MraZ, a transcriptional regulator from Bacillota, offers a binder a chemically mixed site. Leucine, isoleucine and aromatic side chains lie among arginines, aspartates and glutamates, spread over helices and loops. The problem is to fit all of these well enough to repay the cost of displacing their water.

The target sequence: MLIGSYTHNVDAKGRIFIPAKWREDLGDTIIVTRGLMGDESRCLFAMSVESWKEYAARFSQLPITDASAQDIRRITFANACDCELDKQGRVLISSNLREFAGLENEATLIGVDNRVEIWSSKNWERKNALIAERCDKELERLARLGI

The starting binder, 80 residues in three helices: SNEAEFKERTFLLMEDAGKLRAHLVRKAKENPDQKPRIERAIAVVDEQLRMLEDAYENGGEADDLDKIDFVLQLLLMIFQ

Computed backbone of the complex, before any changes:
Amino acid sequence: MLIGSYTHNVDAKGRIFIPAKWREDLGDTIIVTRGLMGDESRCLFAMSVESWKEYAARFSQLPITDASAQDIRRITFANACDCELDKQGRVLISSNLREFAGLENEATLIGVDNRVEIWSSKNWERKNALIAERCDKELERLARLGI
Amino acid sequence: SNEAEFKERTFLLMEDAGKLRAHLVRKAKENPDQKPRIERAIAVVDEQLRMLEDAYENGGEADDLDKIDFVLQLLLMIFQ
Repeated sequence: MLIGSYTHNVDAKGRIFIPAKWREDLGDTIIVTRGLMGDESRCLFAMSVESWKEYAARFSQLPITDASAQDIRRITFANACDCELDKQGRVLISSNLREFAGLENEATLIGVDNRVEIWSSKNWERKNALIAERCDKELERLARLGI
Repeated sequence: SNEAEFKERTFLLMEDAGKLRAHLVRKAKENPDQKPRIERAIAVVDEQLRMLEDAYENGGEADDLDKIDFVLQLLLMIFQ
């Protein structure tokens, strides 16, 4: 289970440090692609090879024959990159993925159970604040239901 | 496009909600003393599924998907 939040610099070559506690779960090869958010919020998904296979298999089972849906599948697979962890625990993120996510000098990495999300730190601060504001009613409701 | 991404994300969340629902049904059978609590959680998941089905057919906002995803992940954590 990948959990927590870590903020690291993006170096001049585009490498990002992977927290040591996540390296066993992610393995030496990390699959990185575009995150699927459905709005202007852009992040990357980073997964172990095993988690990637499970995620990728979900696209094969989609009942959608919409050309737009097929284009999203193509873009997700075409932008997927095998990123090897180096001896210092860093991965190189391709320039096209960095441009997509707006990664400049700093990235915030978020553990989300079976994946890592890679955000520009500015975009994460905004997204996280909006999520917290919007989910207060849901938390209160679950508490009132005794869940 | 954002519309295509929204539809794909909505579909994947519907799949996630369905898996969670099946998990909760199994948990209720395994834990009779917790059954009423787990059944309330199943009702919450069914509500999310109805909202996801509407969003899939009629569109919606990514913020609504964020709320649904938050609820599903929280229930998964509670009832591991």

All structures and effects here come from a prediction model, and real binding may differ. Each candidate is compared with its parent, the best design so far.

## Leu12 to Phe

Binder Leu12, in helix 1, rests against target Arg58 and hydrogen-bonds to it through the binder backbone. Our model suggests that Leu12 to Phe enhances recognition of the target, and this becomes the parent.

Phe12 keeps both interactions and adds target Leu36, Tyr55 and Phe59. The ring probably fills a hydrophobic hollow that leucine cannot span.

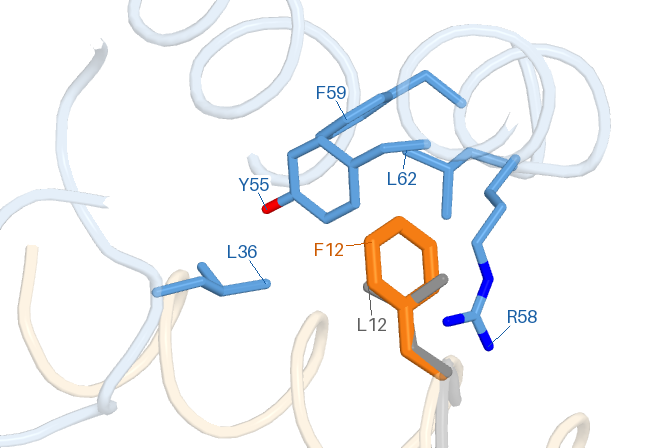
Leu12 to Phe, with the old side chain gray, the new one orange, and target Leu36, Tyr55, Arg58 and Phe59 blue. Dashes in these pictures mark polar contacts in a single prediction; the text goes by what most predictions agree on, which may be fewer bonds.

## Arg37 to Gln

In helix 2, binder Arg37 hydrogen-bonds to the backbone of the target's last residue, Ile147. Arg37 to Gln likely leaves complex formation unaffected, so the parent stays.

Glutamine only grazes target Gly146 and Ile147. The lost bond may be worth little because water can replace it.

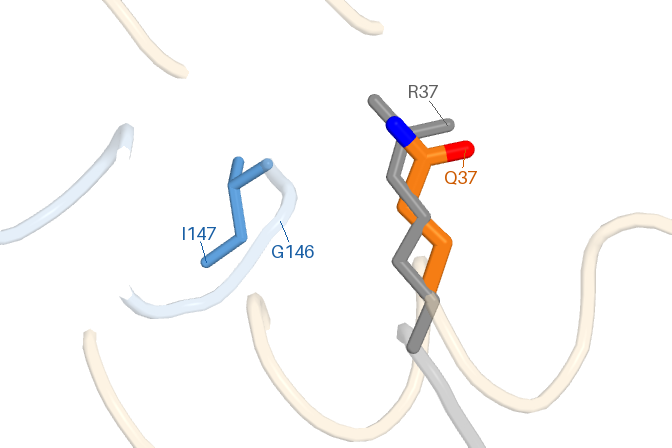
Arg37 to Gln beside target Gly146 and Ile147.

## Glu8 to Val

Binder Glu8, in helix 1, lies among target Leu36, Leu62 and Ile72. The Glu8 to Val change seems to help greatly in the model and is carried forward.

Valine keeps those neighbors and adds target Ala69. Burying a carboxylate among hydrocarbons is costly, and a compact nonpolar side chain presumably removes that penalty.

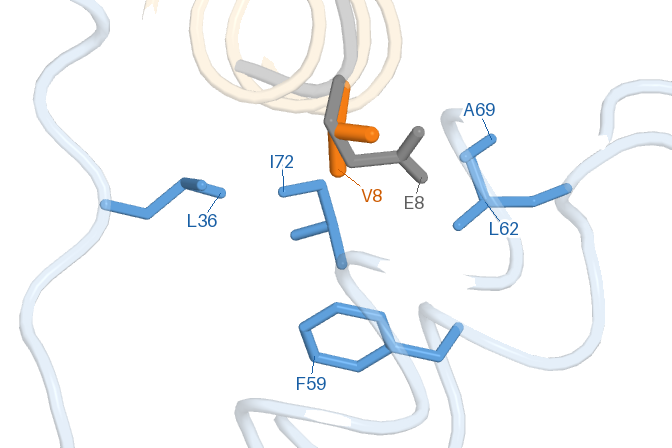
Glu8 to Val among target Leu36, Leu62, Ala69 and Ile72.

## Ala62 to Phe, Lys67 to Thr

In binder helix 3, Ala62 touches target Asp39, and Lys67 forms a salt bridge with target Glu138. The thing to know about this pair of changes is that it leaves the predicted interaction alone. Neither is kept.

Phe62 meets target Met37 and Gly38, while Thr67 touches Glu138 without the bridge. Helix 1 contacts also shift, so gains and losses may cancel.

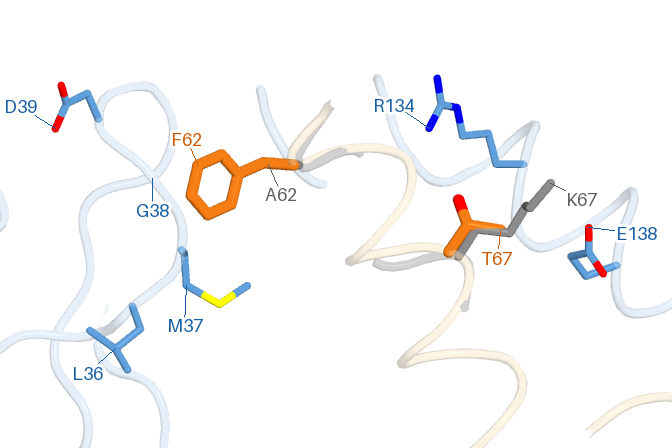
Ala62 to Phe and Lys67 to Thr, with target Met37, Gly38, Asp39 and Glu138.

## Glu5 to Lys, Lys7 to Leu

In binder helix 1, Glu5 touches target Leu36 and hydrogen-bonds to the target backbone at Gly38, while Lys7 pairs with target Asp66. Predicted binding strength for this variant seems lower than for the parent, which stays.

Lys5 gains a salt bridge to target Asp39 and touches target Ile72, but Leu7 hardly reaches Asp66. Binder Lys67 also loses its bridge. The lost polar contacts may together outweigh the new one.

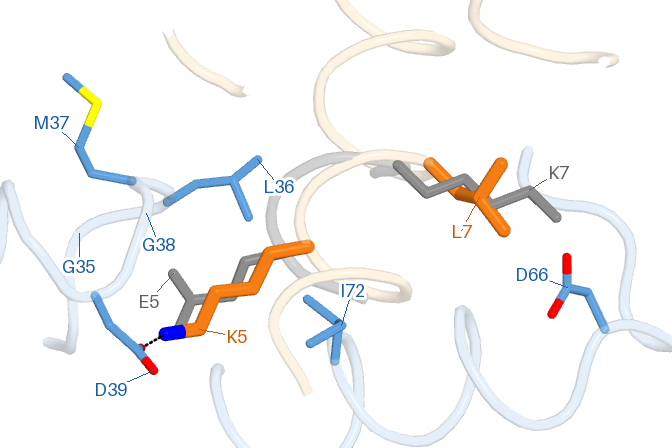
Glu5 to Lys and Lys7 to Leu, with target Gly38, Asp39, Asp66 and Ile72.

## Ala41 to Arg

Binder Ala41, in helix 2, sits against target Ile147. Our model suggests that Ala41 to Arg does not affect recognition of the target, and alanine stays.

Arginine still touches Ile147, while other contacts reshuffle. Its flexible stem may supply the packing and leave the charge in water.

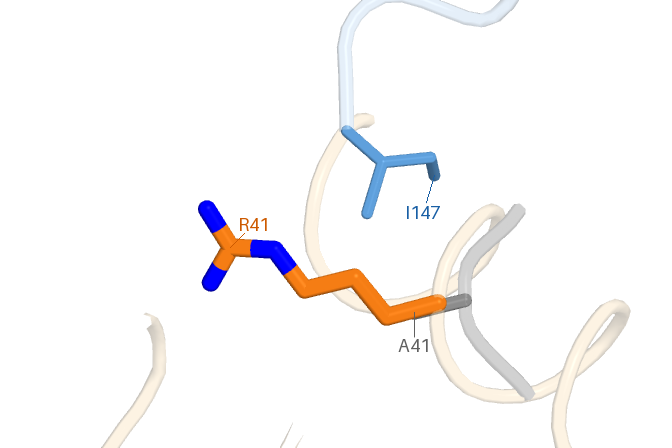
Ala41 to Arg next to target Ile147.

## Glu53 to Asp

Binder Glu53, in helix 2, has no lasting target contact. Glu53 to Asp likely leaves predicted complex formation unaffected and is not kept.

Aspartate makes no steady contact either and has the same charge, so the target probably sees little difference.

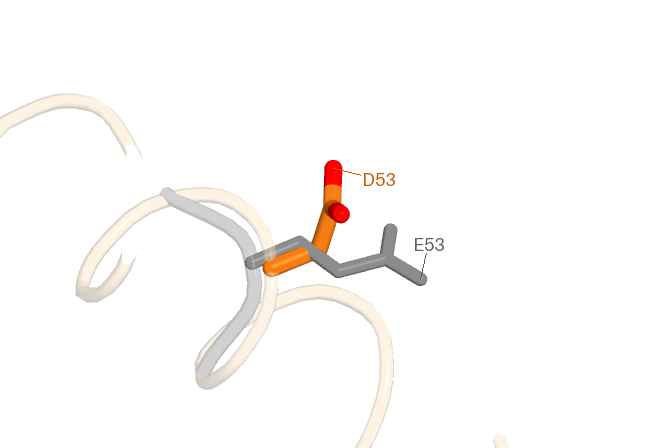
Glu53 to Asp, with no target residue near enough to draw.

## Phe11 to Lys, Phe12 to Tyr

In binder helix 1, Phe11 leans on target Gln61 and Leu62, and Phe12 on target Leu36, Tyr55, Arg58 and Phe59. The double change seems to hurt badly in the model and is dropped.

Lys11 only brushes its neighbors, and binder Lys7 loses its salt bridge. Tyr12 keeps the old contacts but brings a hydroxyl into largely nonpolar surroundings. Lost packing, a buried hydroxyl or both could be responsible.

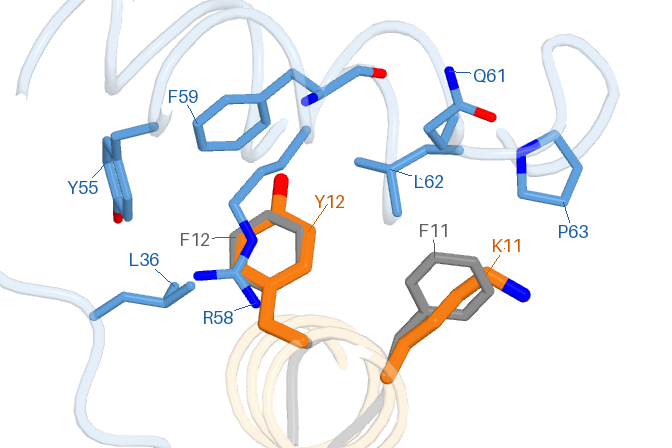
Phe11 to Lys and Phe12 to Tyr, with target Tyr55, Phe59, Gln61 and Leu62.

## Arg37 to Glu

Binder Arg37 touches target Ile147 and hydrogen-bonds to its backbone. Predicted binding strength for the Arg37 to Glu variant seems level with the parent, so arginine remains.

Glutamate, like glutamine, only skims target Gly146 and Ile147. Tolerance of positive, neutral and negative side chains suggests that this position contributes little.

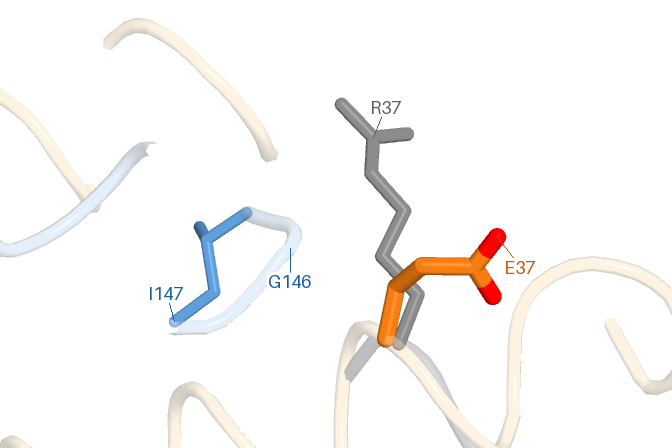
Arg37 to Glu beside target Gly146 and Ile147.

## Phe70 to Ile

Binder Phe70, in helix 3, lies on target Cys135, Glu138 and Leu139. Our model suggests that Phe70 to Ile enhances recognition of the target, giving a new parent.

Isoleucine trades Leu139 for target Ile131 and Arg134, and binder Leu74 now reaches Cys135. The smaller side chain may let the binder and target helices nest more closely.

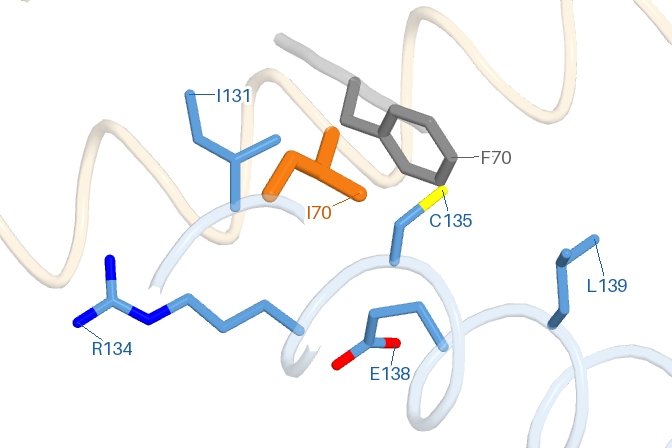
Phe70 to Ile against target Ile131, Arg134, Cys135, Glu138 and Leu139.

## Ser1 to Phe, Arg40 to Tyr

Ser1, at the binder's tip, grazes target Ile72. Binder Arg40, in helix 2, hydrogen-bonds to the target backbone at Leu145 and Gly146 and touches target Ile147. Together the changes are predicted to disfavor complex formation strongly, and both are dropped.

Phe1 only skims target Ile72 and Ile75, while Tyr40 keeps Ile147 but loses both hydrogen bonds. That loss is a plausible cause, though neither change is tested alone.

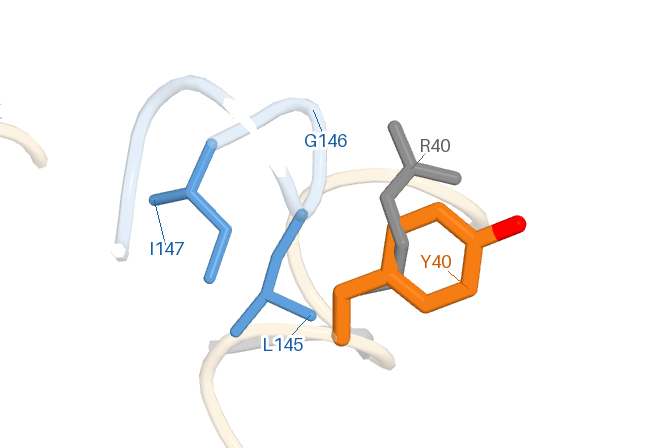
Arg40 to Tyr near target Leu145, Gly146 and Ile147.

## Leu74 to Phe

Binder Leu74, in helix 3, nestles among target Cys135, Glu138, Leu139 and Leu142. The Leu74 to Phe change seems to hurt in the model, so leucine stays.

The ring reaches no new partners, and binder Ile70 loses touch with target Ile131. The extra bulk may prop the helices apart.

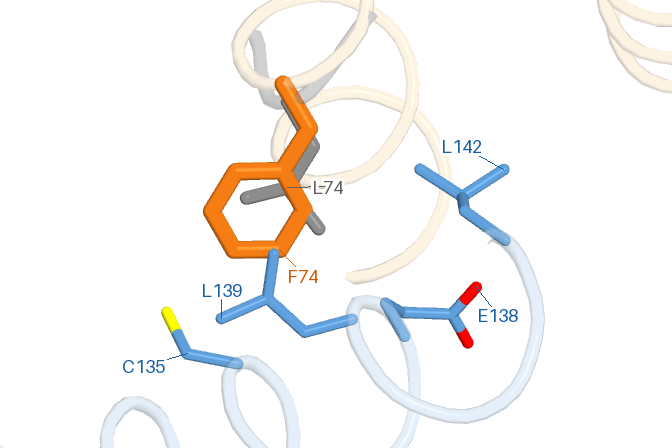
Leu74 to Phe among target Cys135, Glu138, Leu139 and Leu142.

## Ala41 to Trp

Binder Ala41 offers target Ile147 a single methyl group. The thing to know about Ala41 to Trp is that it sharply weakens the predicted interaction. The parent stays.

Tryptophan still touches Ile147, but binder Arg37 lets go of it. Since Arg37 appears dispensable and arginine fits at 41, the likelier problem is a rigid ring that cannot bend away.

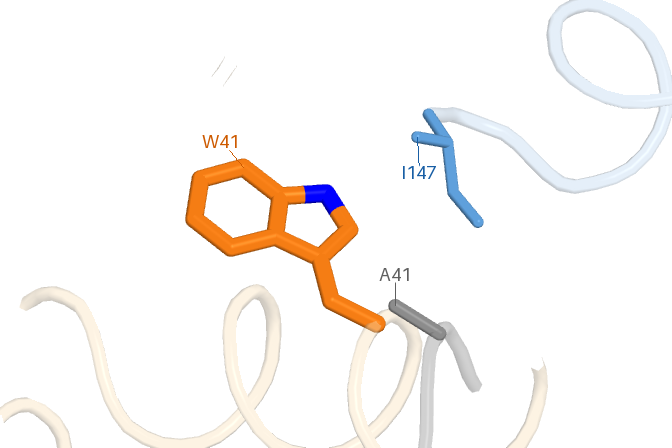
Ala41 to Trp next to target Ile147.

## Ala4 to Gly, Ala62 to Asn

Binder Ala4, in helix 1, touches target Ser68 and Ile72, and binder Ala62 touches target Asp39. Predicted binding strength for this variant seems higher than for the parent, and both changes are carried forward.

Gly4 only brushes target Ser68, Ala69 and Ile72, and Asn62 scarcely reaches target Gly38 and Asp39. Binder Asn2 loses partners too, so the contacts do not explain the gain.

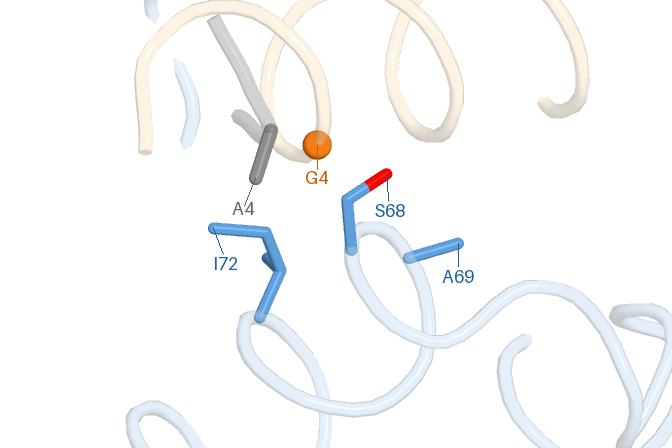
Ala4 to Gly near target Ser68, Ala69 and Ile72.

## Gly4 to Ala, Phe11 to Leu

Binder Gly4 skims target Ser68, Ala69 and Ile72, while binder Phe11 rests on target Gln61 and Leu62. Our model suggests that changing both does not affect recognition of the target. The parent stays.

Ala4 regains its packing on Ser68 and Ile72, but Leu11 only grazes Leu62. The effects may be small or may offset each other.

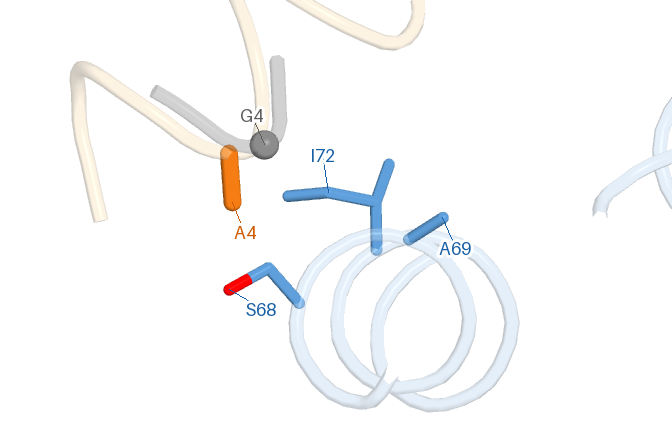
Gly4 to Ala near target Ser68, Ala69 and Ile72.

## Phe11 to Met, Phe79 to Leu

Binder Phe11 contacts target Gln61 and Leu62, and binder Phe79, in helix 3, contacts target Ile147. These changes likely leave predicted complex formation unaffected, and neither is kept.

Met11 lies on target Leu62 and Pro63, perhaps an adequate nonpolar substitute for the ring. Leu79 hardly reaches Ile147, hinting that this contact is secondary.

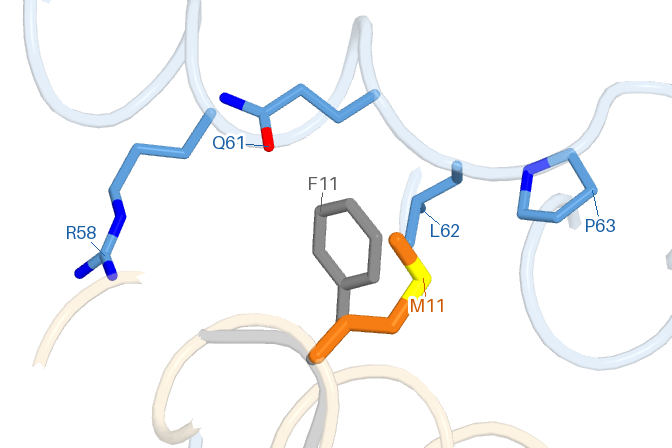
Phe11 to Met with target Arg58, Gln61, Leu62 and Pro63.

## What MraZ wants from a binder

The best design combines Ala4 to Gly, Glu8 to Val, Leu12 to Phe, Ala62 to Asn and Phe70 to Ile. It is predicted to bind far better than the start, with a confidently modelled interface.

Its sequence: SNEGEFKVRTFFLMEDAGKLRAHLVRKAKENPDQKPRIERAIAVVDEQLRMLEDAYENGGENDDLDKIDIVLQLLLMIFQ

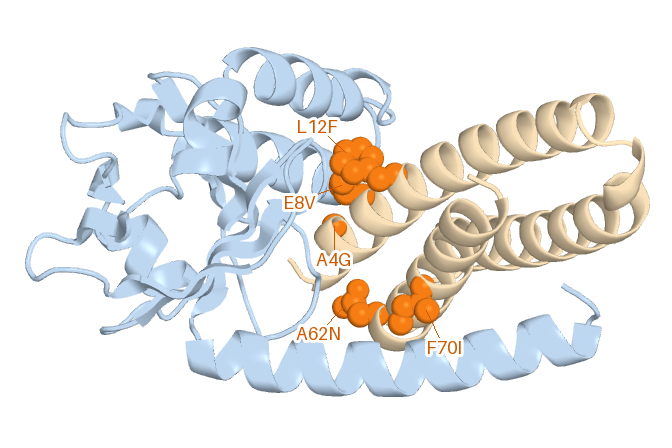
The final complex, with the target pale blue, the binder pale orange and side chains that differ from the start as orange spheres.

The predictions favor a nonpolar center on binder helix 1: compact Val8 against target Leu36, Leu62 and Ile72, and aromatic Phe12 against target Tyr55 and Phe59. Binder position 11 appears to accept several nonpolar side chains. On helix 3, they favor aliphatic Ile70 and Leu74 over phenylalanine. On helix 2, they favor a small or flexible residue at 41 and probably Arg40 to hold the target's terminal backbone.

Salt bridges surround these patches, including binder Lys7 to target Asp66 and binder Glu15 and Asp16 to target Arg58, though none is tested alone. Binder Gly4 and Asn62 are favored as a pair, and position 37 is permissive.

The predictions argue against glutamate at binder position 8 and bulky rings at 41, 70 or 74. With less certainty about which change matters, they also disfavor binder Lys11 with Tyr12, Lys5 with Leu7, and Phe1 with Tyr40.